# Side-chain mutations in a minibinder against a PTS EIIA type-2 protein

The target was a PTS EIIA type-2 domain-containing protein, from a family associated with bacterial sugar phosphotransferase systems.

Target sequence: MELEQLDDNIIFLNKNFSSREDMFKSISHELLDNNYVTEQYLEKVIQRENEHPTGFKLKTLNVAMPHVDCEFVKKDGMFVVTSKEGIIFKNAETDEDLPVNIIFGLLLKQSDTHLTFLMKLASSFSNDMILQKIVESNNKFEIKNILKDILK

The binding site combined one face of a target helix with a neighbouring strand and loops. The binder was a 69-residue design with three helices.

Starting design: MKNLLERAVKSSKTPEEAIEFLKKEMEEYLRSEFGGEMDEEDIKLILKIFEIVLMQRKDEFEELLKKYQ

Structure prediction before any mutation:
């Protein structure tokens, strides 16, 4: 994923949504307005997360990587939501409730262009210091710089 | 990591084989780029996450395997 695909309009810091469904509703509105997704995105991301949870428990915080089939994506990107209190997702391995602190929402238009991006993003999940900086940040430019370093 | 998807699909008969190929490539990447900074538990965690994400996209591998048959 290129740096120009990290869009301020879809970075949401220090949010307290009442549920992941409320989060997806709010995010989907912005994704539609910015031409990232089709009208079906909201229904499909909720359905897919229910069927295939993406919550991952890490050493000091938890992350999720919700995504949809490429046919529902118009433009490559990634939305980011941070929550210090956490938004409840399901653990991908155990299906138990998991308070997620960083949501990396994947917007992947083509199936064959994403492997390097996924490898680099996943490799950052062992780096507690970087993930903590993301959760604690109130500055979208700082978030973009951190992600640029992870993804270069 | 050049042509990873093409290499995985061309060397595999099933999505599971392609995903296993990609896991091995991911492990080599982690050890090469982060070998002094990641312990074995870090590597295992990341590979597990990577595998889970790839398995959730298994249908895409099935279509690519048909294309390269």
């Amino acid at each position: 994923m290129e740096l120009e695909q990290l869009d301020d309009n879809i970075i949401f810091l220090n949010k307290n949504f009442s549920s992941r469904e409320d989060m997806f509703k709010s995010i989907s509105h912005e994704l539609l307005d910015n031409n990232y997704v089709t009208e079906q995105y909201l229904e499909k991301v909720i359905q897919r997360e229910n069927e295939h949870p993406t919550g991952f428990k890490l050493k000091t915080l938890n992350v999720a990587m919700p995504h949809v089939d490429c046919e529902f994506v118009k433009k490559d990107g990634m939305f980011v939501v941070t929550s210090k209190e956490g938004i409840i997702f399901k653990n991908a391995e155990t299906d138990e409730d998991l308070p997620v602190n960083i949501i990396f929402g994947l917007l992947l238009k083509q199936s064959d262009t994403h492997l390097t991006f996924l490898m680099k993003l996943a490799s950052s999940f062992s780096n507690d210091m970087i993930l903590q900086k993301i959760v604690e940040s109130n500055n979208k430019f700082e978030i973009k710089n951190i992600l640029k370093d992870i993804l270069k | 990591m050049k042509n990873l998807l093409e290499r995985a699909v061309k060397s595999s008969k099933t999505p599971e084989e392609a995903i296993e190929f990609l896991k091995k490539e991911m492990e080599e990447y982690l050890r090469s780029e982060f070998g002094g900074e990641m312990d074995e538990e870090d590597i295992k965690l990341i590979l597990k996450i990577f595998e889970i994400v790839l398995m959730q996209r298994k249908d895409e591998f099935e279509e690519l395997l048909k294309k390269y048959q």

Binder helices 1 and 2 lay against target L115, M119 and S123, while helix 3 ran past target F125 and F56 toward H52. Whether binding rose or fell was predicted by computation, as were all structures, and none of it was checked by measurement. Each variant was made from, and compared with, the best design so far, called the baseline. Residues belong to the binder unless identified as the target's.

## L to M at position 45

L45, in helix 3, only grazed target K57 and L58. Methionine was predicted to improve binding and was carried forward. M45 rested against target L58, F125 and S126, although I46 lost its contact with that serine. The longer, unbranched side chain probably reached a largely nonpolar patch that leucine could not.

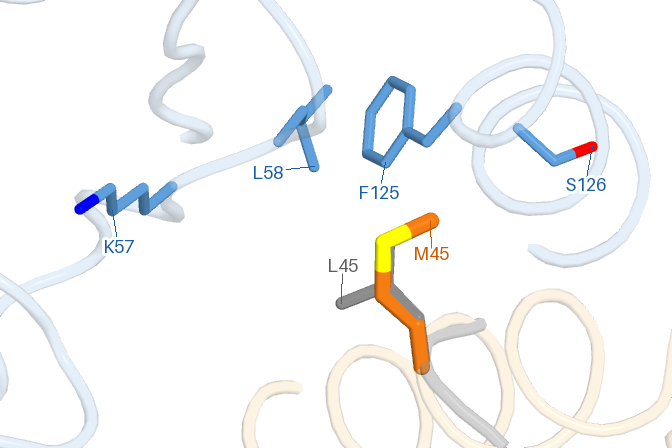
L to M at position 45, with the old side chain in gray, the new one in orange and target K57, L58, F125 and S126 in blue. In every panel, a dashed line is a polar contact in that particular model; some don't hold up in repeat predictions, and the text doesn't count them.

## E to K at position 28

E28, in helix 2, had no persistent contact with the target. The variant ranked about level with the baseline and was not adopted. Lysine found no partner either, which may explain the indifference to a charge reversal.

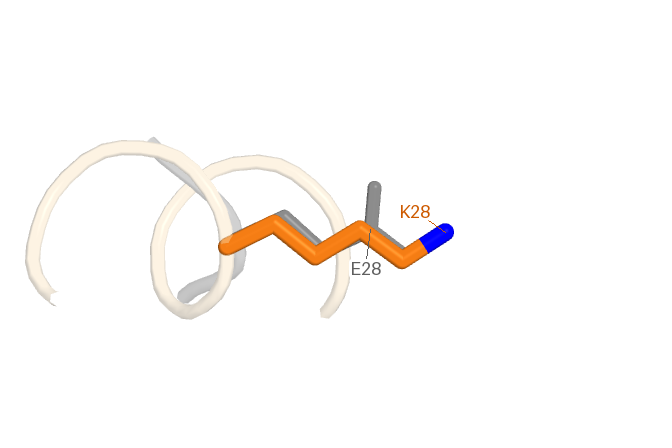
E to K at position 28, with no target residue near enough to show.

## Y to Q at position 29

Y29, in helix 2, lay against target M119. With glutamine, the modelled interaction got weaker, so tyrosine stayed. Q29 only brushed that methionine, and L30, F34 and M38 all lost target S123, though I46 regained target S126. The ring probably supplied a broad packing surface that also held its neighbours in place.

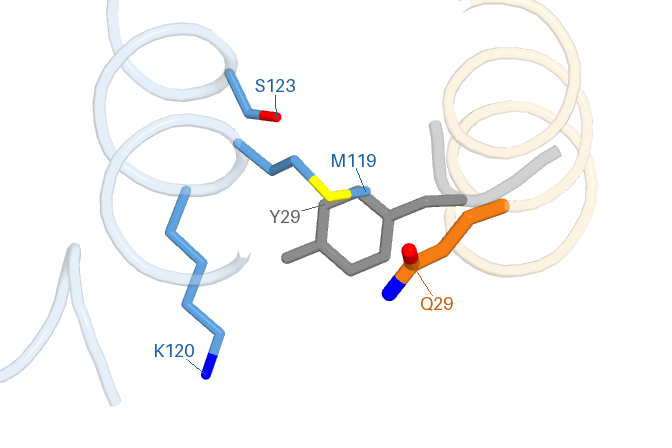
Y to Q at position 29, with target M119, K120 and S123.

## M to N at position 26 and Y to F at position 29

M26 and Y29 both contacted target M119. The pair of mutations was strongly disfavored by the calculation and was dropped. N26 still met target M119, but F29 left it and only skimmed target S123, which F34 no longer touched. Poorer nonpolar cover of the methionine was a plausible cause, but neither mutation was tested alone.

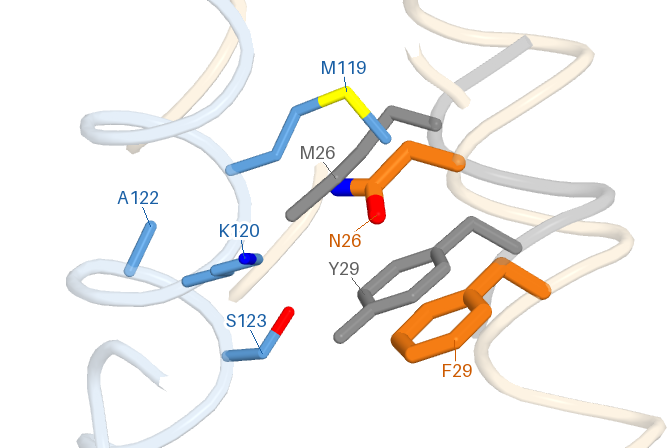
M to N at position 26 and Y to F at position 29, with target M119, K120, A122 and S123.

## M to N at position 38 and L to N at position 64

M38, in a loop, touched target S123, while L64, in helix 3, lay just within reach of target S111. The variant ranked far lower and was discarded. It could not be placed reliably on the target, so its contacts offered no explanation. Replacing two hydrophobic side chains with short amides may have disturbed the binder's own packing.

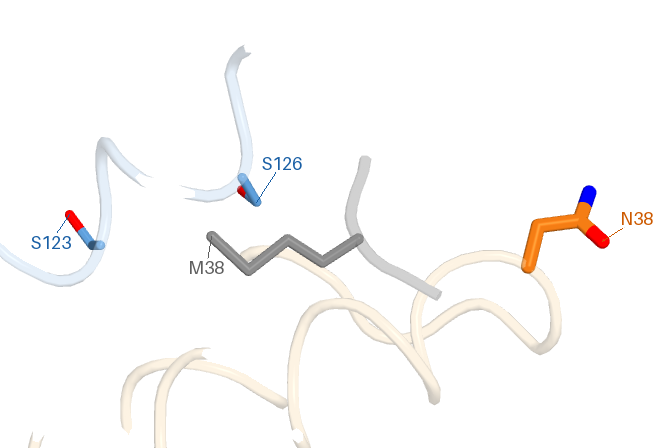
M to N at position 38, with the variant laid onto the earlier design's pose beside target S123 and S126.

## L to V at position 30 and L to R at position 64

L30, in helix 2, rested on target S123, and L64 had marginal contact with target S111. Together the mutations were predicted to impair binding and were not kept. V30 scarcely reached target S123, F34 lost it, and R64 had no steady partner, although M38 gained target S126. Looser packing on the target helix may have contributed, but the arginine's effect could not be separated.

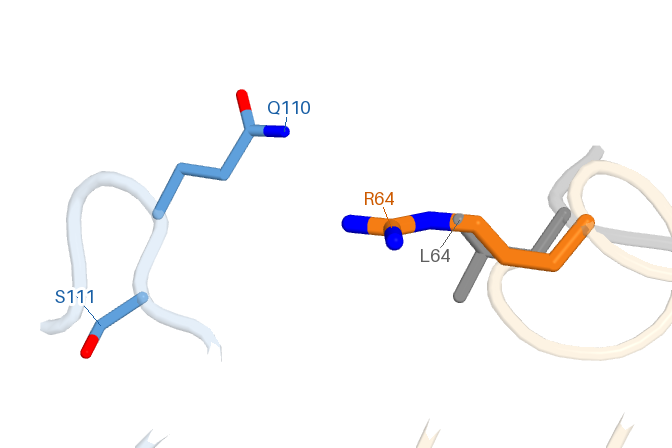
L to R at position 64, with target Q110 and S111.

## K to H at position 48

K48, in helix 3, lay alongside target E93. Histidine left predicted binding essentially unchanged, and lysine remained. H48 kept the contact and added a hydrogen bond to the glutamate. Such bonds compete with water, which may be why this one brought no clear gain.

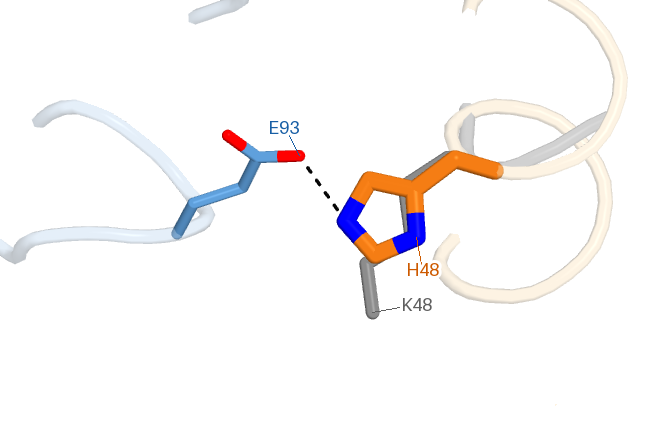
K to H at position 48, with target E93.

## I to Q at position 46

I46, in helix 3, sat against target A122 and S123. Glutamine was predicted to destabilize the complex substantially and was rejected. Q46 contacted target F125 and S126 instead. F34 and M38 lost target S123 and D42 lost target S126, while I52 gained target A92. The polar amide probably suited the small nonpolar surface of target A122 poorly, unsettling the surrounding contacts.

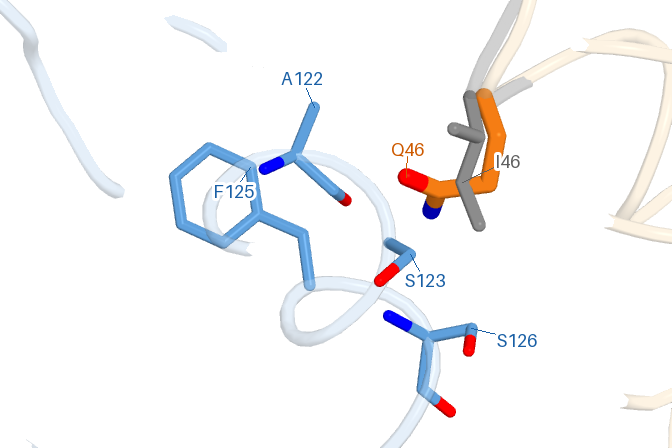
I to Q at position 46, with target A122, S123, F125 and S126.

## L to S at position 5 and M to Q at position 38

L5, in helix 1, touched target D112, and M38 touched target S123. The modelled interaction became much weaker, and the baseline stood. S5 hydrogen-bonded to the backbone of target D112 and met target L115, while I46 and I52 gained target S126 and A92, respectively. However, Q38 and F34 left target S123, and L4 left target M119. The lost hydrophobic packing seemed to outweigh the gains, though either mutation could have been responsible.

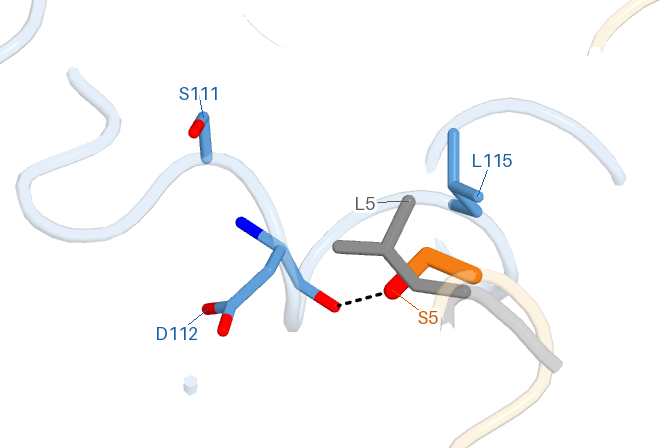
L to S at position 5, with target S111, D112 and L115.

## L to F at position 30 and E to Q at position 60

L30 contacted target S123. E60, in helix 3, touched target S111 and sat near the like charge of target D69. This combination ranked far below the baseline and was set aside. Both new residues kept their packing partners, and Q60 removed the charge conflict and reached target H114. I46 gained contacts, but L22 moved from target L115 to M119, M1 lost target T116, and L4 lost target M119. The bulkier ring may have shifted the helices, although its role was not isolated.

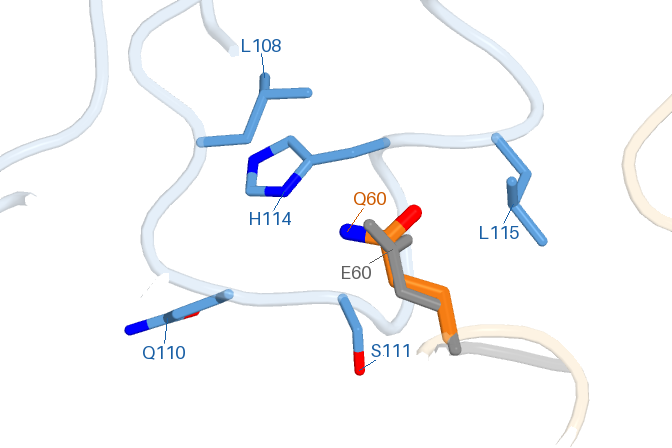
E to Q at position 60, with the old binder laid onto the new pose beside target L108, Q110, S111, H114 and L115.

## I to W at position 46 and F to M at position 50

I46 covered target A122 and S123, and F50, a helical turn away, covered target L118 and M119. The calculation heavily disfavored the variant, which was not retained. Its position on the target was too uncertain to assign contacts. Tryptophan may have been too large for the space, and losing the ring at position 50 may also have mattered.

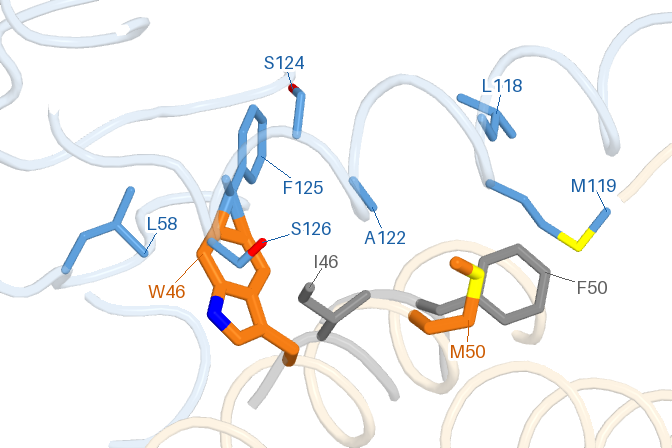
I to W at position 46 and F to M at position 50, with target L58, L118, M119, A122, S124, F125 and S126.

## M to Q at position 1 and L to Y at position 5

The N-terminal M1 lay on target T116 and M119, and L5 on target D112. The mutations were predicted to destabilize the complex and were left out. Y5 contacted target D112 and L115, but Q1 kept only a glancing contact with target T116, and M45 lost target F125. Reduced cover of target M119 was again a possible cause.

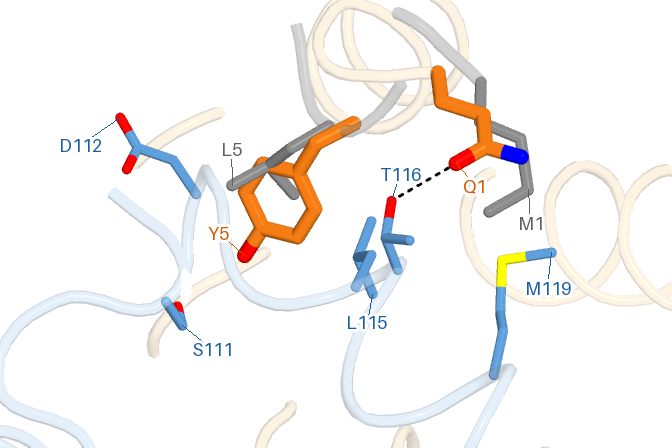
M to Q at position 1 and L to Y at position 5, with target S111, D112, L115, T116 and M119.

## R to F at position 57

R57, in helix 3, formed a hydrogen bond with target T113. Phenylalanine was favored by the calculation and entered the baseline. F57 settled against target H67 and L108, V53 gained target M65, and Q56 formed a hydrogen bond to target H67. Burying a ring here, with helix 3 seated more closely, was probably worth more than the arginine's bond.

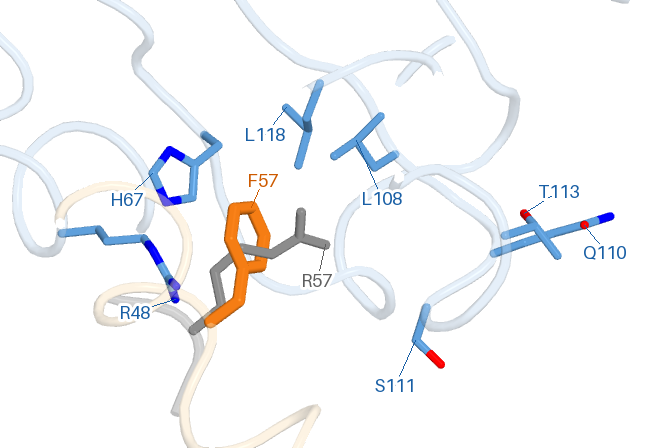
R to F at position 57, with target R48, H67, L108, Q110, S111, T113 and L118.

## I to V at position 46

In the new baseline, I46 touched target A122, S123 and S126. Valine made no appreciable difference to the modelled interaction, and isoleucine was kept. V46 retained only target A122. Set beside the glutamine result, this suggested that a compact nonpolar contact with that alanine mattered more than reaching the serines.

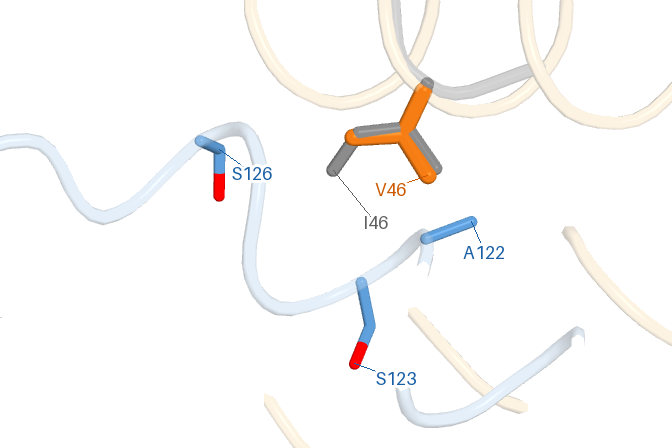
I to V at position 46, with target A122, S123 and S126.

## A to F at position 18 and K to R at position 66

Neither A18, in helix 2, nor K66, in helix 3, contacted the target consistently. The variant ranked higher and became the baseline. F18 only grazed target L115, and R66 had no steady partner. Elsewhere, M26 gained target A122, F50 traded target L115 for L118, and F61 gained target L115, while L4 lost target M119 and F34 lost target S123. The added ring may have acted indirectly by repacking the binder, but neither mutation could be credited alone.

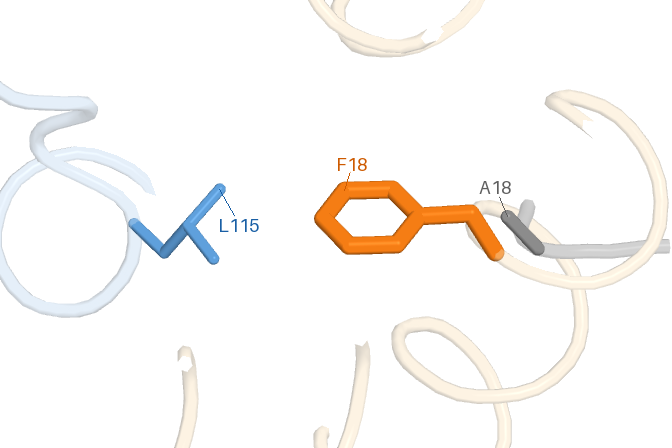
A to F at position 18, with target L115.

## A to G at position 8

A8, in helix 1, made no lasting target contact. Glycine was neither favored nor disfavored by the calculation and was not adopted. G8 also stayed off the interface, and any cost to the helix was apparently too small to register.

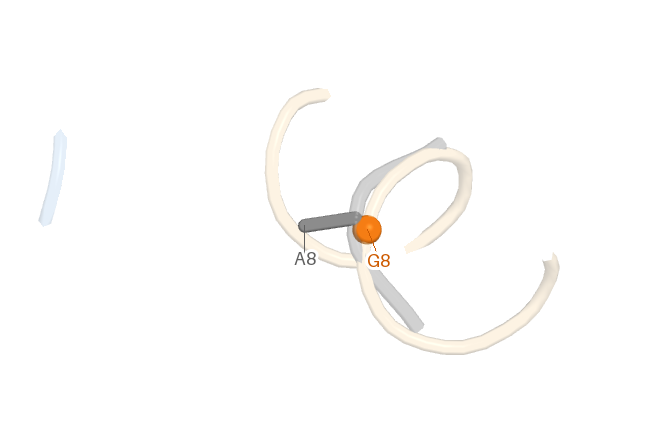
A to G at position 8, with no target residue near enough to show.

## L to Y at position 5 and K to R at position 48

L5 now rested on target L115, and K48 on target E93. Predicted binding stayed about the same, and the baseline was retained. Y5 added target D112, and R48 formed a salt bridge with target E93. As with histidine, a polar bond to this glutamate seemed to add little, although the two mutations could have offset each other.

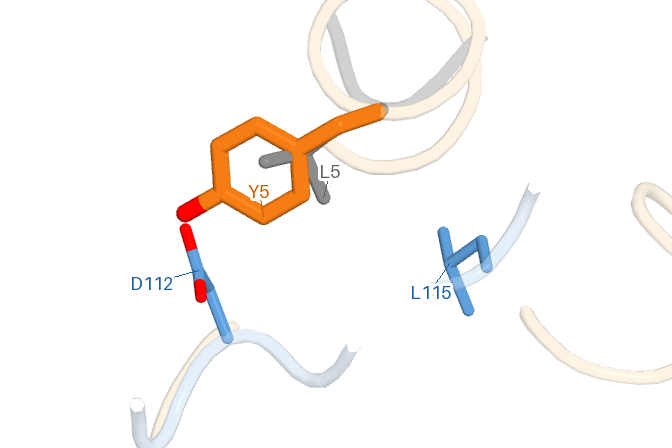
L to Y at position 5, with target D112 and L115.

## The final design

The best design carried L to M at position 45, R to F at position 57, A to F at position 18 and K to R at position 66. It ranked far higher than the start, and its interface was predicted with confidence.

Final sequence: MKNLLERAVKSSKTPEEFIEFLKKEMEEYLRSEFGGEMDEEDIKMILKIFEIVLMQFKDEFEELLRKYQ

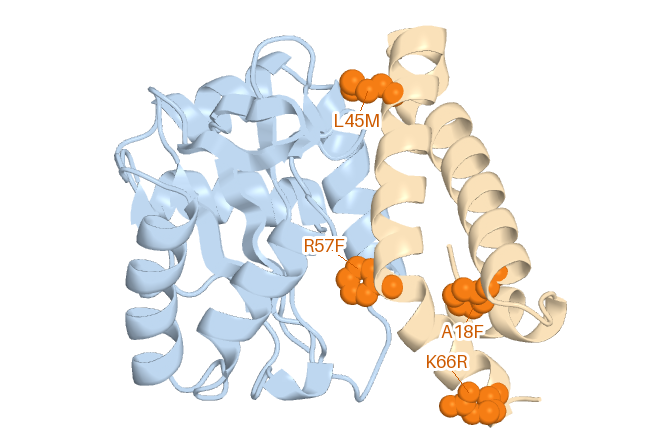
The final complex, with the target in pale blue, the binder in pale orange and side chains that differ from the start as orange spheres.

## What the target wants from a binder

The predictions favored well-fitted hydrophobic side chains along helix 3: a flexible methionine at position 45 against target L58, a compact isoleucine or valine at 46 against target A122, and an aromatic ring at 57 against target H67 and L108. F50 covered target L118 and M119. I49, I52 and V53 surrounded target F56, Q56 supplied hydrogen bonds, and D42 paired with target K59, but these five were never varied.

Along the target helix, the predictions favored keeping M1, M26, Y29 and L30 over target M119 and S123, although only position 29 was tested alone. F18 and R66 were favored as a pair, probably through indirect effects.

The calculation argued against glutamine at positions 29 and 46. It also disfavored combinations that put polar residues at 1, 26 or 38, or large rings at 30 or 46. New polar bonds to target E93 and mutations away from the interface at positions 8 and 28 brought no predicted gain.